# Shaping a minibinder for YwqN

Our target is YwqN, an NAD(P)H-dependent FMN-containing oxidoreductase from Bacillaceae.

Target sequence: MITIYGSSRENGNTEELAKAVLKDINTEEVYLRRHTINPITDMRHDEHGFTNQQDDYYDIAKKMAAHDTILFVTPLYWYGMSGLMKNFVDRWSESLRDSTINFKEQMKNKRVYVLVVGGTGASVKALPLIMQFQYIVDFIGSSFSGYIIGEANAPGDIAKDVKAQQQAIVLNEQLKQL

Starting binder: GTVDVLTREPENSTEALEELFIFVMQYQEELVEYAKKNGVTLRAKFRSKDGTLLTVTVDENGDIYTTQERLR

Co-folded model of the target and the binder:
Amino acid sequence: MITIYGSSRENGNTEELAKAVLKDINTEEVYLRRHTINPITDMRHDEHGFTNQQDDYYDIAKKMAAHDTILFVTPLYWYGMSGLMKNFVDRWSESLRDSTINFKEQMKNKRVYVLVVGGTGASVKALPLIMQFQYIVDFIGSSFSGYIIGEANAPGDIAKDVKAQQQAIVLNEQLKQL
Amino acid sequence: GTVDVLTREPENSTEALEELFIFVMQYQEELVEYAKKNGVTLRAKFRSKDGTLLTVTVDENGDIYTTQERLR
């Protein structure tokens, strides 16, 4: 499996919850903050559509496509996924139009899991983000297989979210059976 | 105790999540008030025909959360 982290900060509450999910699981890990992914370019204005600046997008997309199970790990920033995560996902439009690959076939039937941590009230306020992931995953032909929403405000608070921690244990057991 | 207040059988996981979201938006405040006043846990279940179970839980402290699990 592959785990893709969208947090701009190391070792925050969201990554702590991900560690509980991934305990004793062999996963490839990609921390988007450690890579350069340029924003998607609007092709309607594009005199340079054939000259892309080399960045890390295609290497990461290739790694993602090589695994049957994907875990997206993002904080709840302004009721959405992180800017780093959104920038990565936006570039999928480029992969869909790349005639040298079949990105939609590559993504078909993958198991997608989403892990989100936000502040007080995130259990409800993250639901729009969960719906966004459901629609994204449906469109690309993957299976939206599960999600966890945790609540934490201060560093370390995610340990106090007993419900999220119990869900992490359940998901960990499910992932070990794959 | 635990009281099951609703069970739905949408066609797929997408519809189940849509129904769950609408339910939470419409009834969150009423469910929280009822659970706290009566000291009970309330659950609403959205069981899709393709094997996804989504559950909204409101506990006796008025905390609301959702879970997803695969059936089978």
């Amino acid at each position: 499996m592959i785990t893709i982290y969208g947090s701009s900060r190391e070792n925050g509450n969201t990554e702590e919850l991900a560690k509980a999910v991934l305990k004793d699981i062999n996963t490839e890990e990609v921390y988007l903050r450690r890579h350069t992914i340029n924003p998607i370019t609007d092709m309607r204005h594009d005199e340079h559509g054939f000259t892309n600046q080399q960045d890390d997008y295609y290497d990461i997309a290739k790694k993602m496509a090589a695994h049957d199970t994907i875990l997206f790990v993002t904080p709840l920033y302004w009721y959405g996924m992180s800017g780093l995560m959104k920038n990565f996902v936006d570039r999928w439009s480029e992969s869909l139009r790349d005639s040298t690959i079949n990105f939609k076939e590559q993504m078909k039937n993958k198991r997608v899991y989403v892990l989100v941590v936000g502040g007080t009230g995130a259990s409800v306020k993250a639901l729009p983000l969960i719906m966004q992931f459901q629609y994204i995953v449906d469109f690309i032909g993957s299976s939206f297989s599960g999600y966890i929403i945790g609540e934490a405000n201060a560093p370390g608070d995610i340990a106090k979210d007993v419900k999220a921690q119990q869900q992490a244990i359940v998901l960990n057991e499910q992932l070990k059976q794959l | 105790g635990t009281v099951d207040v609703l069970t739905r059988e949408p066609e797929n996981s997408t519809e189940a999540l849509e129904e769950l979201f609408i339910f939470v938006m419409q009834y969150q405040e009423e469910l929280v008030e009822y659970a706290k006043k009566n000291g009970v846990t309330l659950r609403a279940k959205f069981r899709s025909k393709d094997g996804t179970l989504l559950t909204v839980t409101v506990d006796e402290n008025g905390d609301i959360y959702t879970t997803q699990e695969r059936l089978r």

Nothing here is measured: every structure and every effect on binding is a computed prediction.

## The strands and the middle of the helix

We begin with p.Leu54Ile/p.Tyr65Val. On the binder's strands, Leu54 grazes the target's Tyr147, and Tyr65 rests against its Lys163; throughout, residues numbered above 100 are the target's. After these substitutions, the binder is predicted to hold on far more loosely than the starting design, our baseline. Both contacts survive and backbone hydrogen bonds appear, but contacts with Val124 and Leu127 are lost elsewhere, which may be the cost.

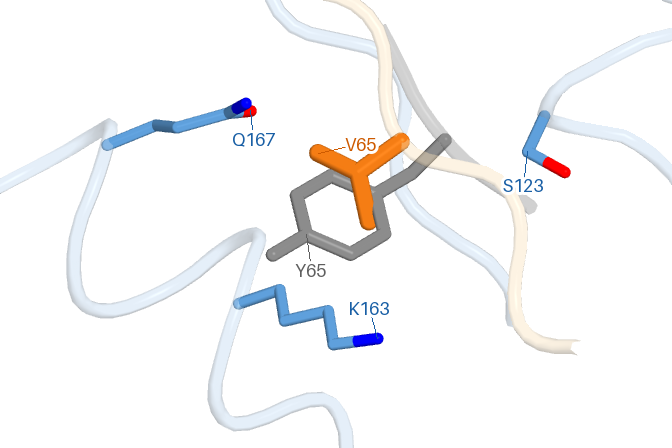
Binder substitution p.Tyr65Val, old side chain gray and new orange, with target Ser123, Lys163 and Gln167 in blue. Only one of the repeated predictions is pictured each time, with dashes for its possible hydrogen bonds; only those that persist from model to model count as bonds in the text.

Next, p.Leu20Tyr/p.Tyr65Val pairs that same valine with a change in the binder's first helix, where Leu20 touches Leu127. This variant is modelled to bind far less strongly than the baseline. No reliable pose emerges, so we have no contacts to explain why.

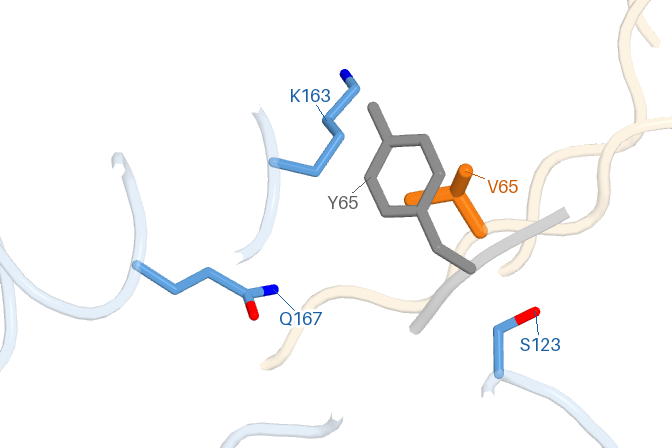
Substitution p.Tyr65Val beside target Ser123, Lys163 and Gln167.

In p.Leu20Glu/p.Arg70Lys, we again replace the leucine facing Leu127, along with Arg70, which lies against Ser145. Set against the baseline, the prediction is far worse. Lys70 keeps its contact and Glu20 hydrogen-bonds to Tyr147, but Leu127 loses both position 20 and binder Thr66. A charge is probably a poor exchange for that nonpolar cover.

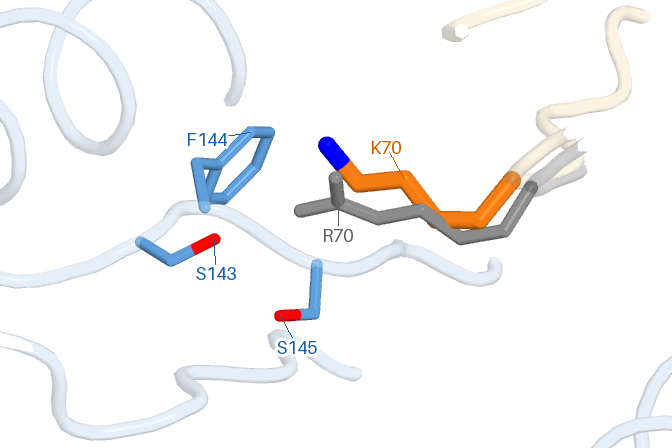
Substitution p.Arg70Lys with target Ser143, Phe144 and Ser145.

## The start of the helix and the fifth strand

Now take p.Thr14His/p.Arg70Lys. Thr14 hydrogen-bonds to Gln134 and Asp138 and touches Tyr135, while Arg70 meets Ser145. The computed result is weaker binding. His14 bonds to Tyr135 and Asp138 but not Gln134, and Lys70 finds no lasting partner. Either the bulkier ring or the shorter lysine could be responsible.

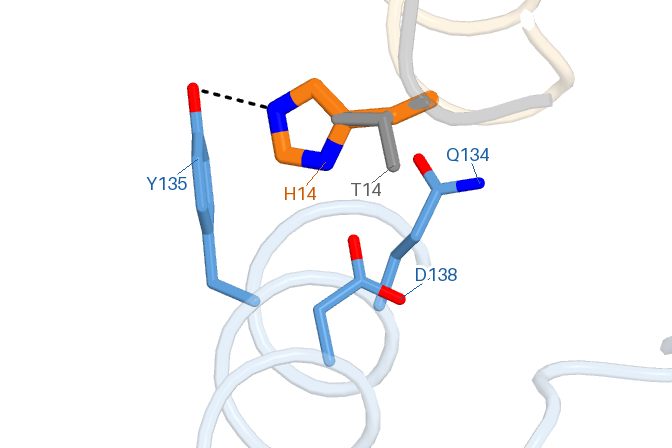
Substitution p.Thr14His with target Gln134, Tyr135 and Asp138.

The variant p.Thr14Tyr/p.Ile64Gln changes that threonine and the strand's Ile64, a neighbor of Val124. If the binder takes on this pair, its engagement will likely be severely impaired. It cannot be placed with confidence; crowding at 14 and polarity at 64 are both plausible causes.

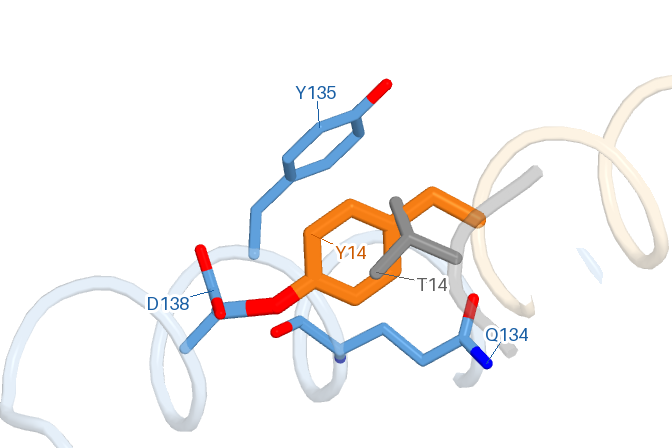
Substitution p.Thr14Tyr beside target Gln134, Tyr135 and Asp138.

With p.Leu54Glu/p.Tyr65Asp, acids replace the residues brushing Tyr147 and leaning on Lys163. After this change, the binder is expected to hold on more loosely than the baseline. Yet Glu54 hydrogen-bonds to Tyr147, and Asp65 forms a salt bridge with Lys163. Perhaps these bonds fail to repay the cost of pulling charges out of water.

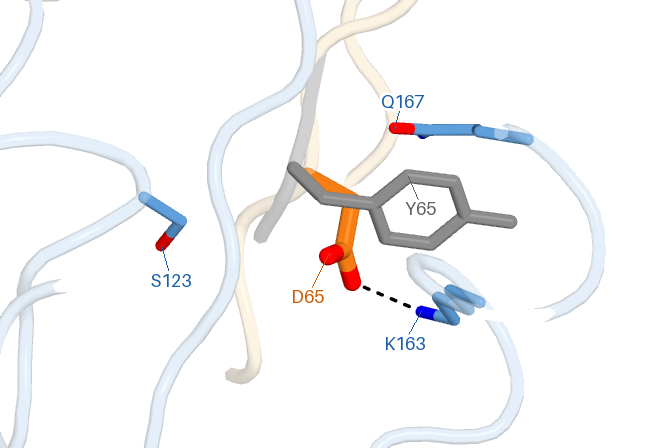
Substitution p.Tyr65Asp with target Ser123, Lys163 and Gln167.

## Along the helix face

Consider p.Val24Ile/p.Thr67Ile. Val24 sits against Val124 and Leu127, and Thr67, on the strand, against Gln167. Assessed for binding, the variant is predicted to be weaker than the baseline. Ile24 reaches only Val124, Ile67 merely skims Tyr147 and Gln167, and binder Leu20, Gln28 and Thr66 lose packing. The added bulk may be nudging the surfaces apart.

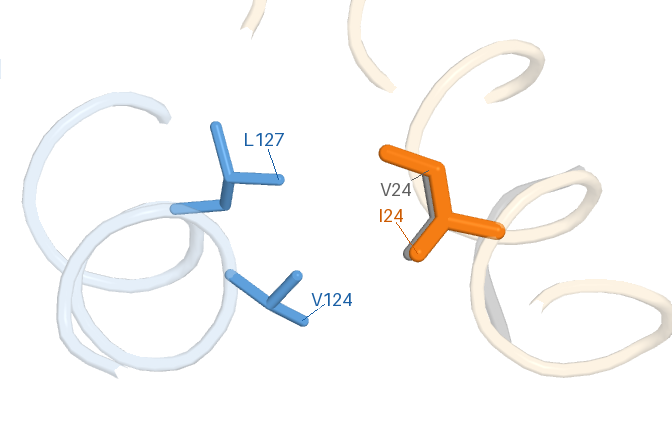
Substitution p.Val24Ile with target Val124 and Leu127.

In p.Leu17Glu/p.Glu18Arg, we change a leucine nestled among Ile130, Met131 and Gln134, and a glutamate hydrogen-bonded to Tyr135. The modelled comparison with the baseline comes out far worse. There is no trustworthy pose, though a carboxylate would presumably sit badly among isoleucine and methionine side chains.

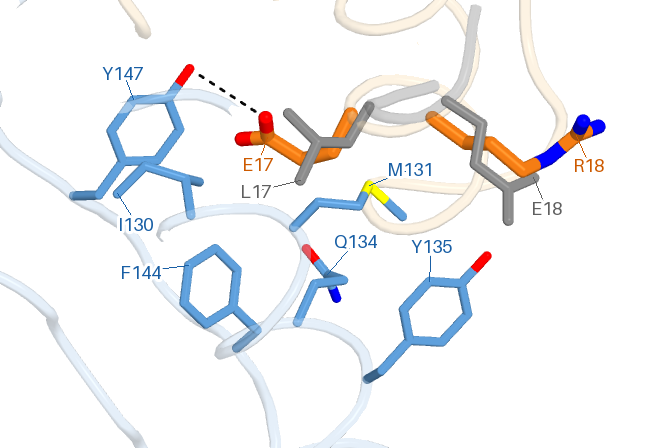
Substitutions p.Leu17Glu/p.Glu18Arg with target residues including Ile130, Met131, Gln134 and Tyr135.

Then comes p.Ser13Leu/p.Val24Leu. Ser13 only just reaches Gln134, while Val24 touches Val124 and Leu127. The computation gives much weaker binding. The complex is too uncertain to read, but both larger residues at 24 now accompany losses, suggesting limited room.

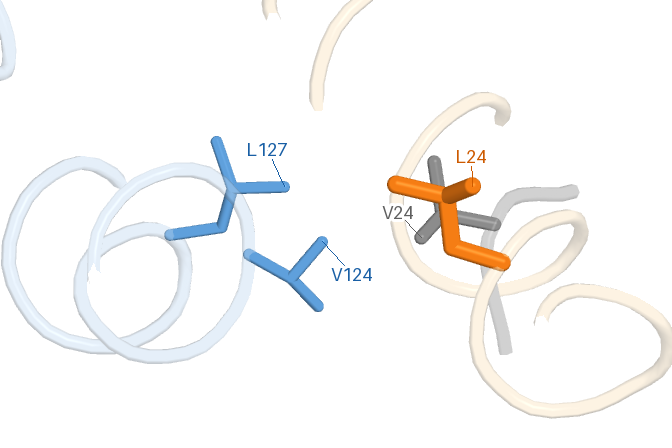
Substitution p.Val24Leu beside target Val124 and Leu127.

The pair p.Ser13Lys/p.Leu17Gly lengthens the serine near Gln134 and removes the side chain meeting Ile130, Met131 and Gln134. With these, engagement is expected to be impaired. Lys13 hydrogen-bonds to Ser143 and the Phe144 backbone, but Gly17 hardly meets the target. Lost packing, and glycine's tendency to loosen helices, probably outweigh the new bonds.

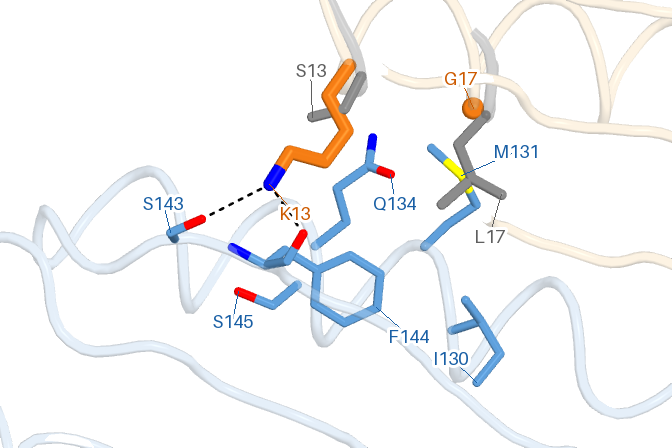
Substitutions p.Ser13Lys/p.Leu17Gly with target residues including Ile130, Met131, Ser143 and Phe144.

## The fifth strand and the helix beside it

Still working from the starting design, we try p.Ile64Ala/p.Tyr65Leu, at the residues touching Val124 and Lys163. Afterward, the binder's predicted hold is far looser than the baseline's. No dependable arrangement is found. Both replacements are smaller and less inclined to form strands, which might matter here.

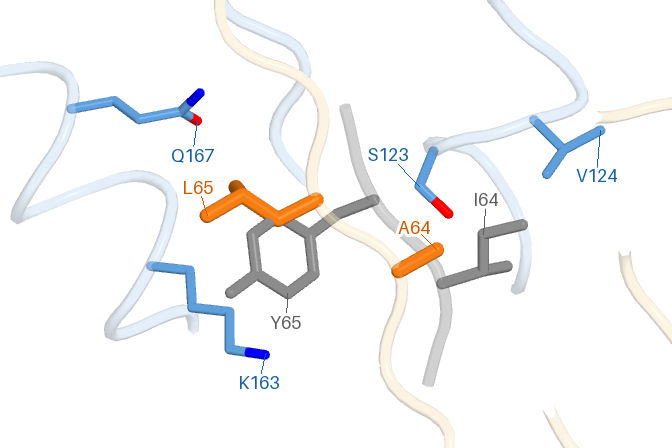
Substitutions p.Ile64Ala/p.Tyr65Leu with target Ser123, Val124, Lys163 and Gln167.

For p.Leu20Phe/p.Gln68Arg, recall that Leu20 faces Leu127. Gln68 hydrogen-bonds to the Ser145 backbone and lies over Gly146 and Tyr147. This variant is computed to bind less strongly than the baseline. Phe20 keeps Leu127, while Arg68 bonds instead to Gln134 and the Phe144 backbone, and binder Thr14 loses its packing against Gln134. These contacts offer no clear explanation.

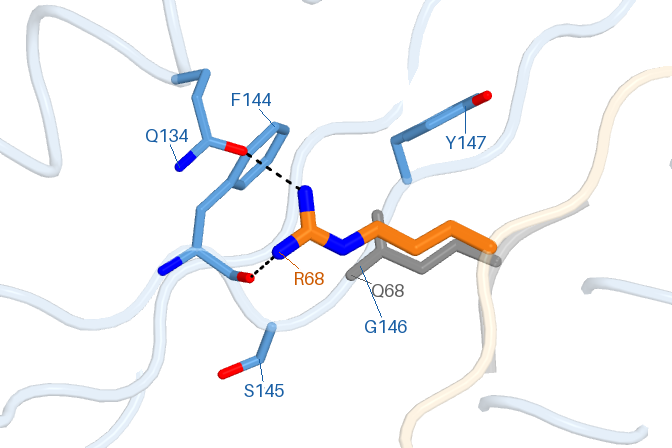
Substitution p.Gln68Arg with target Gln134 and Phe144 through Tyr147.

The variant p.Phe21Tyr/p.Gln68Met changes that glutamine together with Phe21, whose ring covers Leu127, Pro128 and Met131. Against the baseline, the prediction is far better, and this becomes our new baseline. Tyr21 keeps the ring's partners. Met68 gives up the hydrogen bond and stretches across Phe144, Gly146 and Tyr147, while binder Leu54 settles against Tyr147 and Ser13 bonds to Gln134. A flexible nonpolar chain plausibly suits this aromatic patch, although we cannot credit either substitution alone.

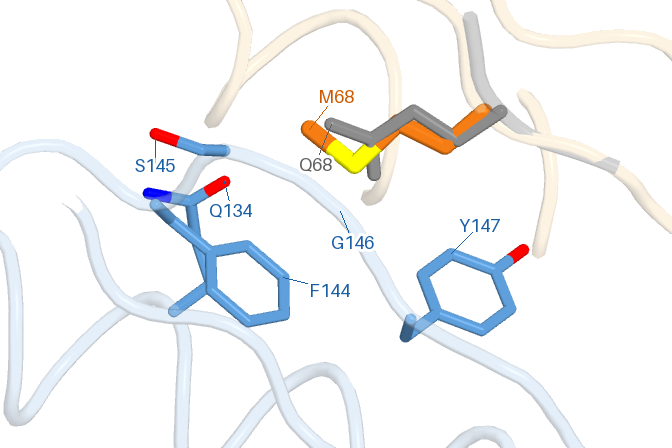
Substitution p.Gln68Met with target Gln134 and Phe144 through Tyr147.

From there, we make p.Ser13Asn/p.Thr66Tyr. Ser13 has its bond to Gln134; Thr66 touches Leu127 and hydrogen-bonds to Tyr147. Computed binding is much weaker than the baseline's. Lacking a credible pose, we can only suspect that tyrosine is too large for the threonine's place.

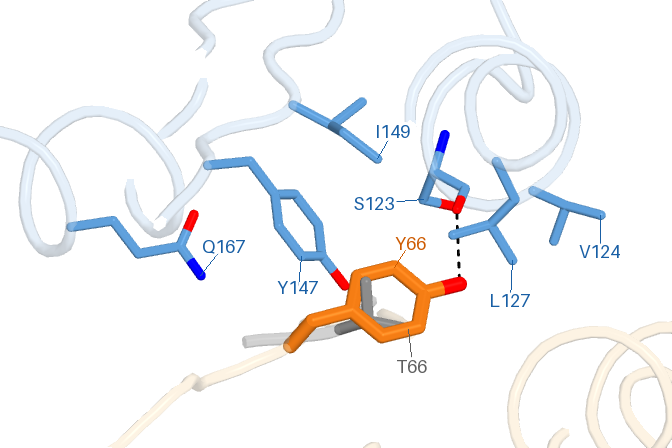
Substitution p.Thr66Tyr with target residues including Val124, Leu127 and Tyr147.

Next is p.Thr14Val/p.Asp63Glu. In this baseline, Thr14 rests against Gln134 and Tyr135, and Asp63 forms a salt bridge with Lys163. If the binder takes these on, engagement will likely be about the same, and the baseline stays. Val14 contacts Gln134, Tyr135 and Asp138, while Glu63 loses the bridge. Size may matter more than polarity at 14, unless opposing effects cancel.

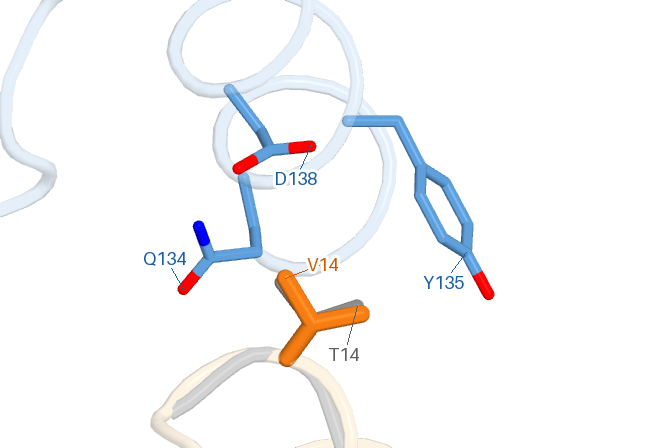
Substitution p.Thr14Val with target Gln134, Tyr135 and Asp138.

In p.Ile64Leu/p.Arg70Gln, the outgoing residues touch Val124 and Ser145, respectively. After these substitutions, the binder is predicted to hold on more tightly than the baseline, so both are carried forward. Leu64 only brushes Ser123 and Val124, but Gln70 hydrogen-bonds to the backbone of Phe144 and Ser145. Elsewhere, binder Val24 regains Leu127 and Ser13 loses its bond. An amide, both donor and acceptor, may suit this loop, though the effects are not separated.

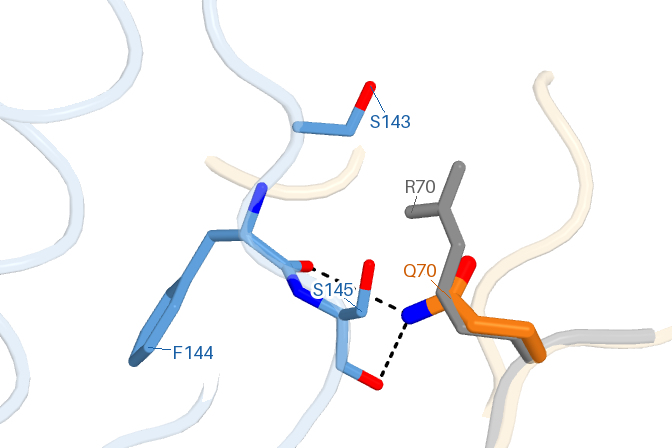
Substitution p.Arg70Gln with target Ser143, Phe144 and Ser145.

Now consider p.Tyr21Arg/p.Asp59Leu. Tyr21 covers Leu127, Pro128 and Met131, and Asp59, on the fourth strand, pairs with Lys163. This variant is modelled to bind less strongly than the baseline and is set aside. Arg21 retains only Met131, and Lys163 loses its bridges to both 59 and 63. Lost packing and lost charge pairing could each contribute.

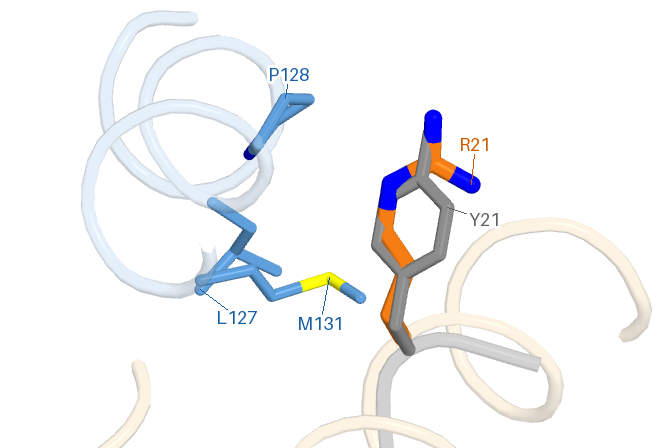
Substitution p.Tyr21Arg with target Leu127, Pro128 and Met131.

## The whole interface

The best design carries p.Phe21Tyr/p.Ile64Leu/p.Gln68Met/p.Arg70Gln and is predicted to bind far better than the start, with a confidently modelled interface.

Its sequence: GTVDVLTREPENSTEALEELYIFVMQYQEELVEYAKKNGVTLRAKFRSKDGTLLTVTVDENGDLYTTMEQLR

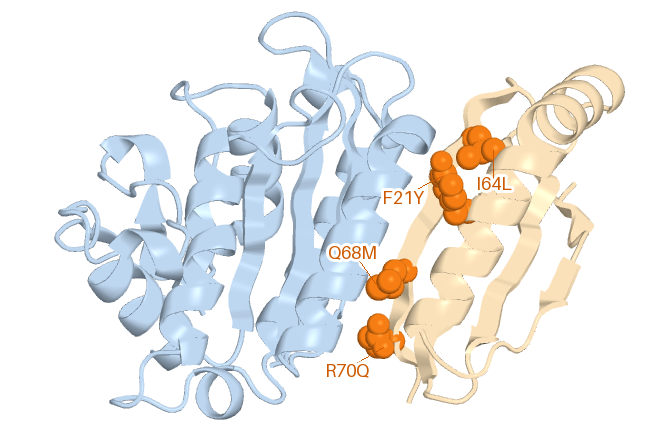
The final complex, target pale blue and binder pale orange, with side chains that differ from the start as orange spheres.

So what does this target want? Because substitutions come in pairs, our reading of each position is an inference. The predictions favor a nonpolar helix face over the target's Val124, Leu127, Pro128, Ile130 and Met131: leucines at binder positions 17 and 20, an aromatic ring at 21, and valine at 24. Position 14 appears to prefer something compact, threonine or valine.

On the strands, they favor methionine at 68 and leucine at 54 against Tyr147, glutamine at 70 for the loop backbone, and leucine or isoleucine at 64. They also favor keeping Tyr65, Thr66 and Thr67, with aspartates at 59 and 63 facing Lys163.

They disfavor charge or glycine in the nonpolar face, extra bulk at 20, 24 or 66, and rings at 14. New hydrogen bonds alone are a poor guide, since several variants gain them while predicted binding falls.